Nanobody substitutions against the anti-sigma F factor antagonist

Target, the anti-sigma F factor antagonist from Bacillota: MELTANITGNILICRVKGELDHHTAEEFRTFVDYNMENNPVKHLLLDLTHLSFMDSSGIGALIGRYKKVSSTGGRVMVVNENKQVSRVFEVSGIYEIIKSYSSISKAINDI

Starting nanobody binder, numbered sequentially along its chain: QVQLQESGGGLVQAGGSLRLSCAASGNTRLLKAIGWYRQAPGKEREFVAAIFGNIYTDYADSVKGRFTISRDNAKNTVYLQMNSLKPEDTAVYYCASANRDYWGQGTQVTVSS

Predicted complex (target, then binder):
Amino acid sequence: MELTANITGNILICRVKGELDHHTAEEFRTFVDYNMENNPVKHLLLDLTHLSFMDSSGIGALIGRYKKVSSTGGRVMVVNENKQVSRVFEVSGIYEIIKSYSSISKAINDI
Amino acid sequence: QVQLQESGGGLVQAGGSLRLSCAASGNTRLLKAIGWYRQAPGKEREFVAAIFGNIYTDYADSVKGRFTISRDNAKNTVYLQMNSLKPEDTAVYYCASANRDYWGQGTQVTVSS
């Protein structure tokens, strides 16, 4: 799993490549939490465009980030076009708390 | 439009058990993620547990190992099984959609010593 971070305004943009699952979820949590805590950002945008797989551990990691970010009035947003990831999002109900976009620019423009 | 209705609250002795129910009606397709919250007198409302579809459950640290959230999709109902109850668990318990747009009316749980 590869993780990169970028900042636009008060938005932390994290790109996730590979798989977000039981084996990688802790690395993901640690990376996002560190970057949110050490930068002047309010919102989290997860670019999952290159994510090939997600499971229930990945869903739990996203929910944990949602709880942290929303406690300070921020939003969590995702960019995803992968059908497997979309199916996991749909069956979990995560769209009720995290909005999905087809591009980073669309997500940023919706803030 | 979604309606949520809690039931199953009551008075119980410390160490006892209760099961709360949250029945959902209306456009229940929008309610795949349901949570339980509680509010004790003079305190802020706090998270207790949530269930996301059939694949993920989450618990506040204070209730882990004692409370279990589950669902029956045929009945559009989410349950909170509360075991090993403590006086500190005394509160009004609310079910809510994960986005917190829809709330039930609350059910009182009172745990006596």

All structures and binding effects here are computed, not measured.

Q: In the first step, is Ile55His + Asn99Leu expected to weaken the nanobody's binding?

A: Yes, much weaker binding is predicted, with no reliable pose. Ile55 in CDR2 rests against target Ser92, while Asn99 in CDR3 grazes target Glu96 and Ile97. Polar histidine may fit poorly, but either substitution could be responsible. The starting design remains the parent, the best design so far.

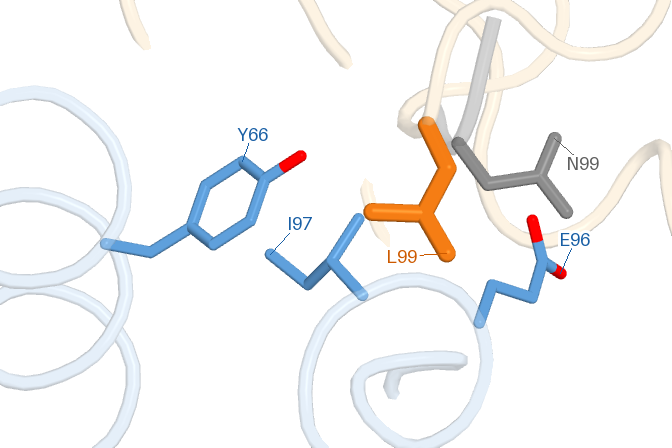
Asn99Leu overlaid on the parent's pose near target Tyr66, Glu96 and Ile97, with the old side chain gray, the new orange and target residues blue. Here and below, any dashes link polar atoms that lie close in one sampled model; the text counts only contacts that most of the models share.

Q: Does Leu30Gly + Leu31Ile make the modelled binder less sticky?

A: No, it is predicted to be about equally sticky, and the parent stays. Both CDR1 positions only brush target Glu96, before and after, so neither leucine seems essential. Binder Lys32 loses its hydrogen bond to the target's Glu90 backbone, and Ala33 its packing against target Gly93, at little apparent cost.

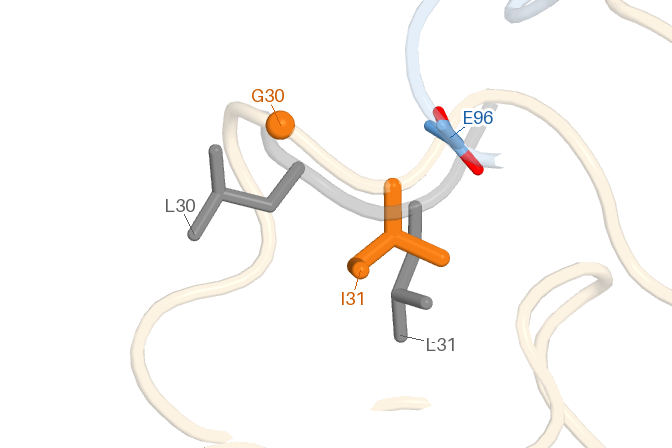
Leu30Gly + Leu31Ile beside target Glu96.

Q: Can I order Lys32Ser + Asp58Met without losing predicted binding?

A: No, predicted binding drops sharply, and no dependable pose emerges. In the parent, Lys32 touches target Gly93 and hydrogen-bonds with Glu90 and Glu96, while Asp58 in CDR2 forms a salt bridge with target Lys67. Serine lacks lysine's reach and methionine has no charge, so both may contribute.

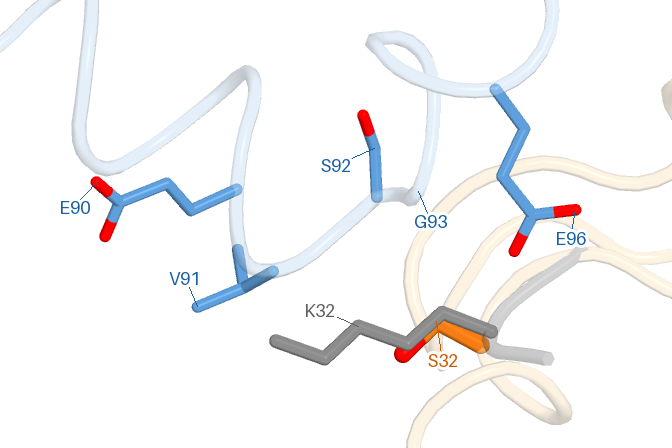
Lys32Ser near target Glu90, Gly93 and Glu96.

Q: Is the Leu30Arg + Ala98Met variant predicted to bind less well than the parent?

A: No, better binding is predicted, and this becomes the parent. Arg30, like leucine, only skims target Glu96, though its positive charge may suit that acidic neighbor. In CDR3, position 98 trades light contact with target Glu96 and Ile97 for light contact with Tyr66 and Ile97. These small shifts do not clearly explain the gain.

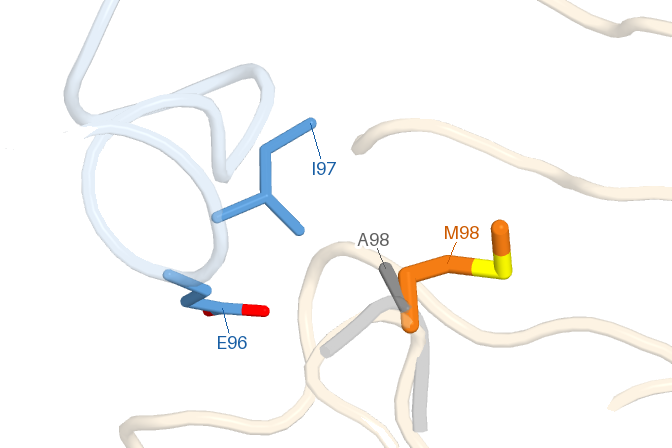
Ala98Met near target Glu96 and Ile97.

Q: With Ile34Met + Asn99Ser, is the binder expected to become less sticky?

A: No, it is predicted to become stickier, and both substitutions carry forward into a new parent. Position 34 in CDR1 has no lasting target contact either way, and Ser99 grazes target Glu96 and Ile97 as asparagine did. Binder Lys32 even loses its bond to target Glu90. The contacts leave the gain unexplained.

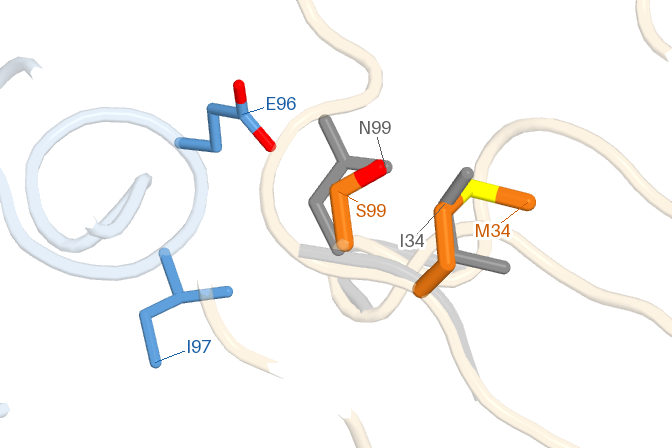
Ile34Met + Asn99Ser, with target Glu96 and Ile97.

Q: Is Tyr56Gln + Asp58Tyr safe to order, going by predicted binding?

A: No, a large loss is predicted, with no trustworthy pose. The parent's Tyr56, in CDR2, lies across target Ile59, Gly60 and Ile63, a nonpolar helix face suited to a flat ring. This step removes both that ring and the charge paired with target Lys67, either of which could matter.

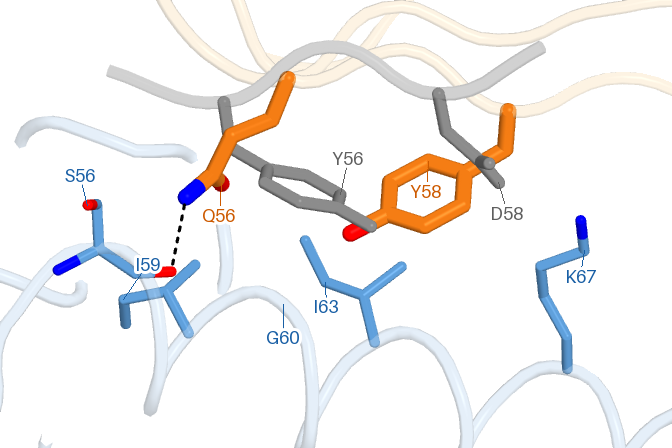
Tyr56Gln + Asp58Tyr near target Ile59, Gly60, Ile63 and Lys67.

Q: Is weaker binding expected from Ala33Asn + Gly53His?

A: Yes, far weaker in the prediction, and the pose is uncertain. Ala33 nestles against Gly93 in a target loop and bonds through its backbone to target Glu96. Gly53 in CDR2 makes a backbone-to-backbone hydrogen bond with target Ser92. Such close approaches probably leave little room for larger side chains.

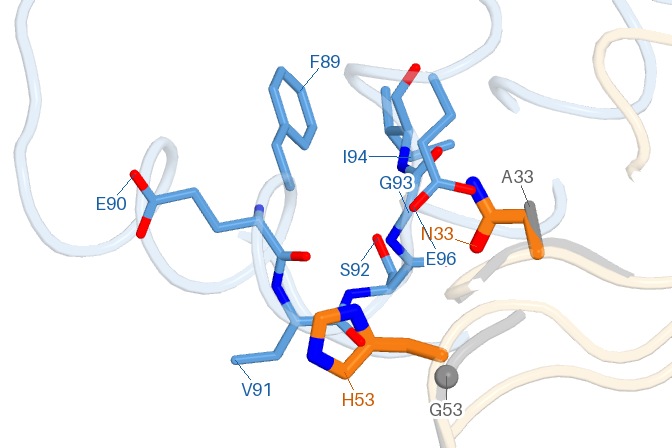
Ala33Asn + Gly53His overlaid on the parent's pose near target Ser92, Gly93 and Glu96.

Q: Does Phe52Leu + Asp58Glu reduce the computed stickiness?

A: Yes, predicted binding is weaker, so the parent stays. Phe52 in CDR2 sits against target Ile63, Ser92 and Ile97, whereas leucine reaches Ile94 instead of Ile97. Glu58 keeps the salt bridge to target Lys67, and binder Lys32 swaps target Val91 for Glu90. Leucine may fill the site less well, or the longer acid may fit less neatly.

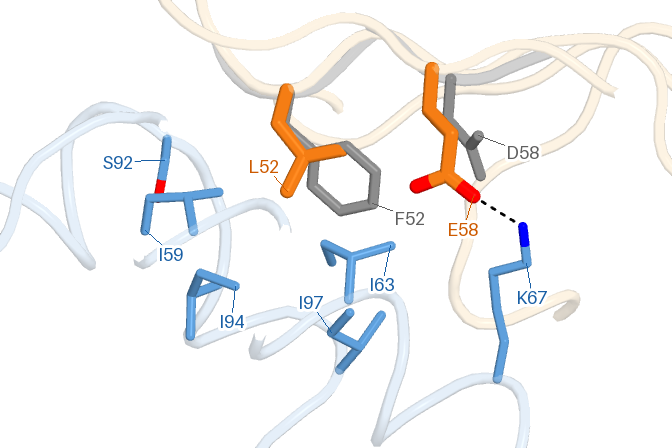
Phe52Leu + Asp58Glu near target Ile63, Lys67, Ile94 and Ile97.

Q: Can I choose Gly53Thr + Tyr56Gln and keep the predicted binding?

A: No, binding is expected to fall steeply, without a credible pose. Branched threonine may crowd the backbone bond to target Ser92, and polar glutamine is probably poor cover for target Ile59 and Ile63. Gln56 also featured in an earlier loss, but again has a partner that could be responsible.

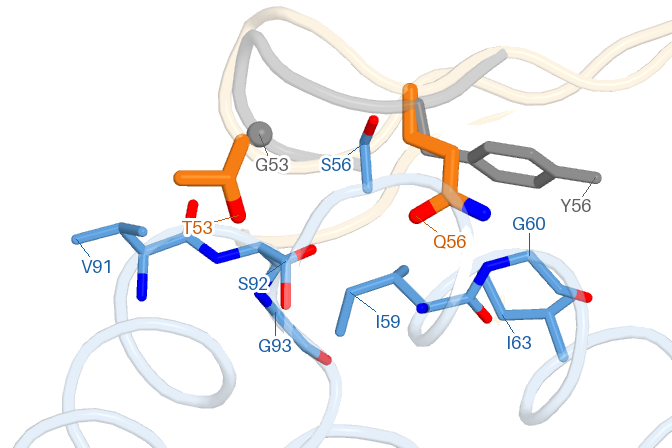
Gly53Thr + Tyr56Gln overlaid on the parent's pose near target Ile59, Ile63 and Ser92.

Q: Is the Lys32Glu + Ala33Val variant expected to bind less well?

A: Yes, much weaker binding is predicted, and no pose is convincing. Lys32 now leans on target Val91 and shares a backbone hydrogen bond with Glu96. Glutamate would bring negative charge near target Glu90 and Glu96, while valine adds bulk against Gly93.

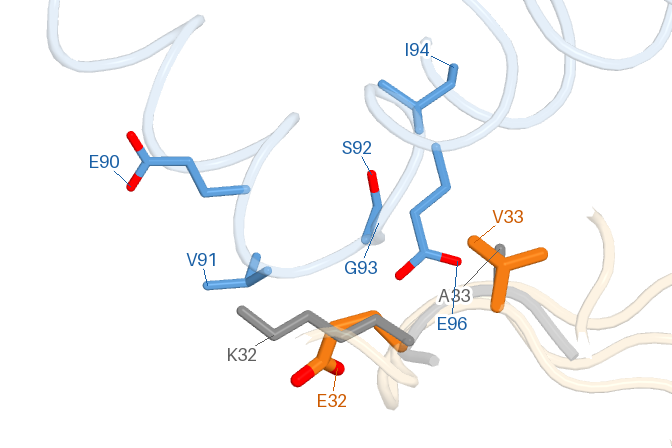
Lys32Glu + Ala33Val near target Glu90, Val91, Gly93 and Glu96.

Q: Is the modelled binder less sticky with Lys32Asn + Ala33Arg?

A: Yes, far less by prediction, with no settled pose. Moving the positive charge along by one residue does not appear to work. Asparagine may be too short to lie along target Val91, and arginine too large for alanine's place against Gly93.

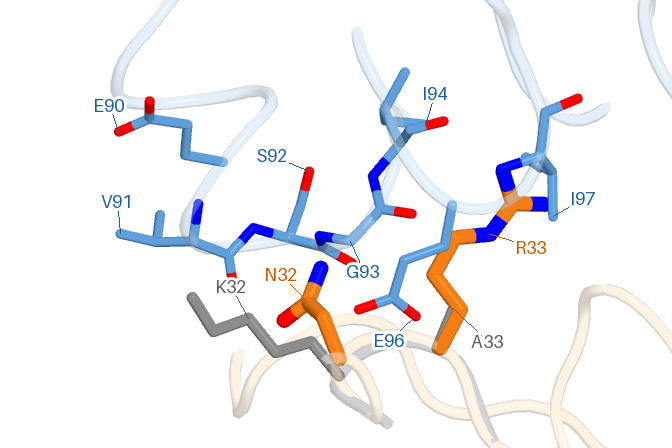
Lys32Asn + Ala33Arg overlaid on the parent's pose near target Val91, Gly93 and Glu96.

Q: Could I order Ile55Asn + Asp58Tyr without worrying about predicted binding?

A: No, predicted binding falls greatly. Asn55 lets go of target Ser92, and Tyr58 packs against target Ile63 and Lys67 in place of the salt bridge. Binder Asn54 picks up Ser92 and Tyr59 bonds to Lys67, but binder Lys64 also nears that lysine and may repel it. Binder Leu31, Phe52 and Tyr56 lose contacts with target Glu96, Ser92 and Ile59, respectively. The new contacts seem a poor exchange.

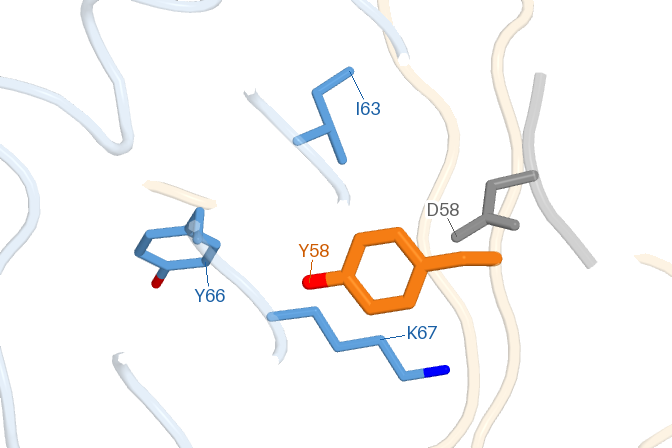
Asp58Tyr near target Ile63, Tyr66 and Lys67.

Q: Is Arg30Ile + Ser99Thr expected to weaken binding?

A: Yes, a large drop is predicted. In the current parent, Arg30 rests on target Glu96, which isoleucine no longer steadily touches. Binder Leu31 trades its backbone bond to Glu96 for packing, and Thr99 presses against target Ile97. A loosened hold on Glu96 is a plausible cause, though threonine may contribute.

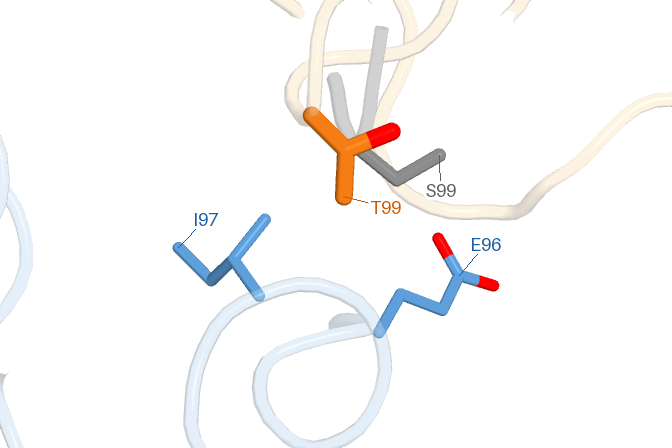
Ser99Thr near target Glu96 and Ile97.

Q: Is Lys32Tyr + Ala33Tyr predicted to leave the binder less sticky?

A: Yes, much less in the model, which finds no reliable pose. The rings offer more surface than the parent's residues, but probably cannot fit against target Val91 and Gly93 while the backbone stays within bonding distance of Glu96.

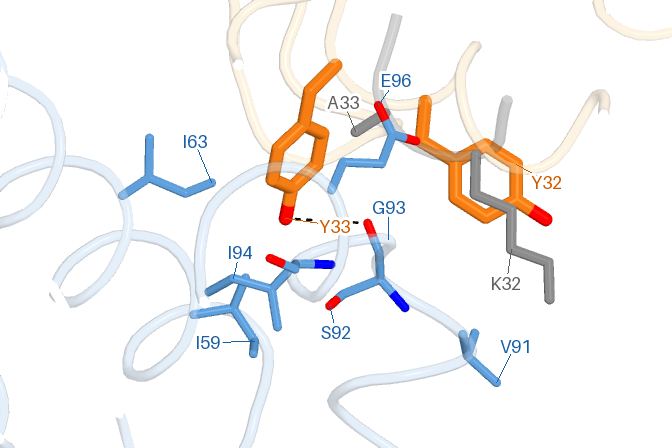
Lys32Tyr + Ala33Tyr near target Val91, Gly93 and Glu96.

Q: Can I order Arg30Ser + Met98Ala without sacrificing computed binding?

A: No, binding is predicted to drop. Ser30 only brushes target Glu96, and binder Leu31 again loses its backbone bond there. Position 98 stays marginal, with alanine grazing target Tyr66 and Ile97 where methionine grazed Ile97. Both losses involving position 30 suggest that arginine steadies CDR1, though neither isolates it.

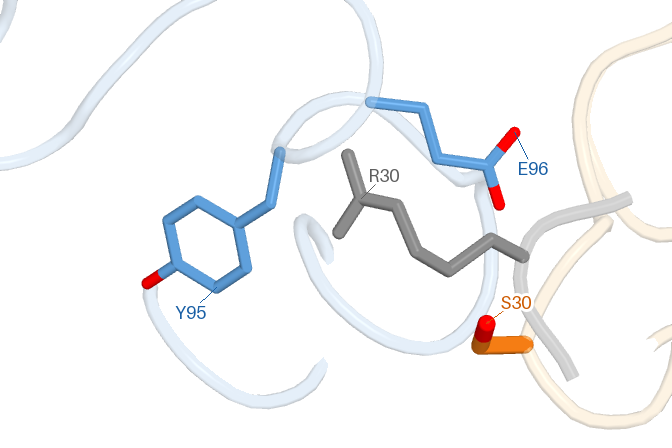
Arg30Ser beside target Tyr95 and Glu96.

Q: Is poorer binding predicted for Ala33Val + Ile55Ser?

A: Yes, far poorer binding is expected, with no dependable pose. Valine again enlarges the residue against target Gly93, while serine removes the nonpolar bulk resting on target Ser92. Their effects cannot be separated.

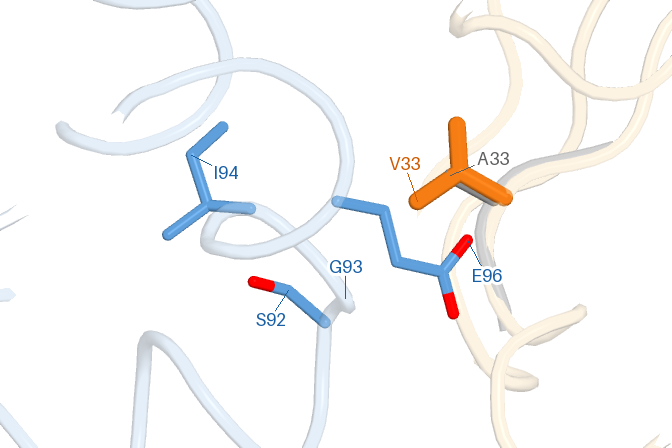
Ala33Val near target Ser92, Gly93 and Glu96.

Q: With Phe52Leu + Gly53Asn, does the modelled stickiness decline?

A: Yes, the predicted decline is large. Leu52 again trades target Ile97 for Ile94. Asn53 touches target Ser92 and bonds to the Val91 backbone, replacing glycine's bond to Ser92. Binder Lys32 and Ala33 slip off target Val91 and Gly93. New contacts from binder Lys32, Phe47 and Met98 to target Glu90, Lys67 and Tyr66, respectively, do not compensate. Leu52 fared less badly alongside Glu58, which casts suspicion on Asn53.

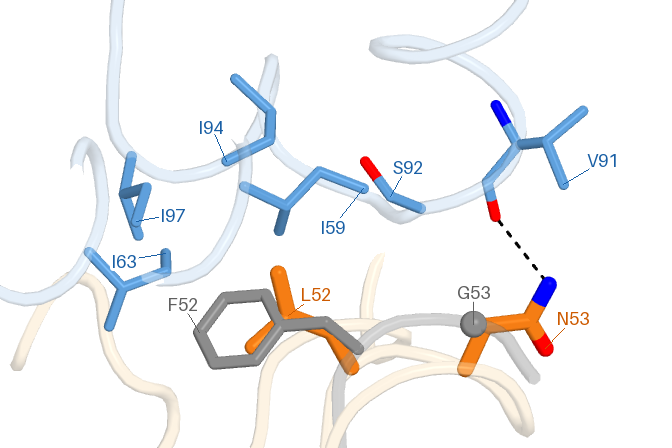
Phe52Leu + Gly53Asn near target Ile63, Val91, Ser92 and Ile94.

The best design overall carries Leu30Arg + Ile34Met + Ala98Met + Asn99Ser. It has a confidently modelled interface and is predicted to bind far better than the start.

Final sequence: QVQLQESGGGLVQAGGSLRLSCAASGNTRRLKAMGWYRQAPGKEREFVAAIFGNIYTDYADSVKGRFTISRDNAKNTVYLQMNSLKPEDTAVYYCASMSRDYWGQGTQVTVSS

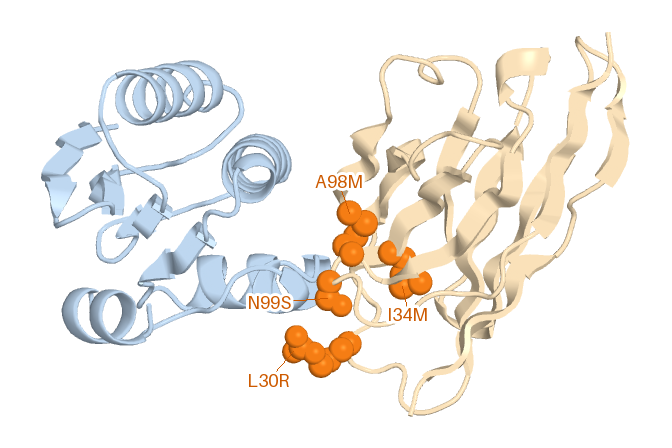
The final complex, with the target pale blue, the binder pale orange and the substituted side chains as orange spheres.

Q: What does this target want from a binder?

A: The predictions favor keeping the central CDR1 and CDR2 contacts, although paired substitutions leave individual roles inferred. In CDR1, that means long, positive Lys32 against target Val91, small Ala33 against Gly93, and backbone bonds from positions 31 to 33 to Glu96, with Arg30 alongside.

In CDR2, they favor aromatic Phe52 and Tyr56 over the target's isoleucine-rich surface, tiny Gly53 and nonpolar Ile55 at target Ser92, and acidic Asp58 opposite Lys67. The predicted gains come from the margins, with Arg30 paired with Met98 and Met34 paired with Ser99.

They disfavor added bulk at binder positions 33 and 53, polar replacements at 55 and 56, and losing the charge at 32 or 58.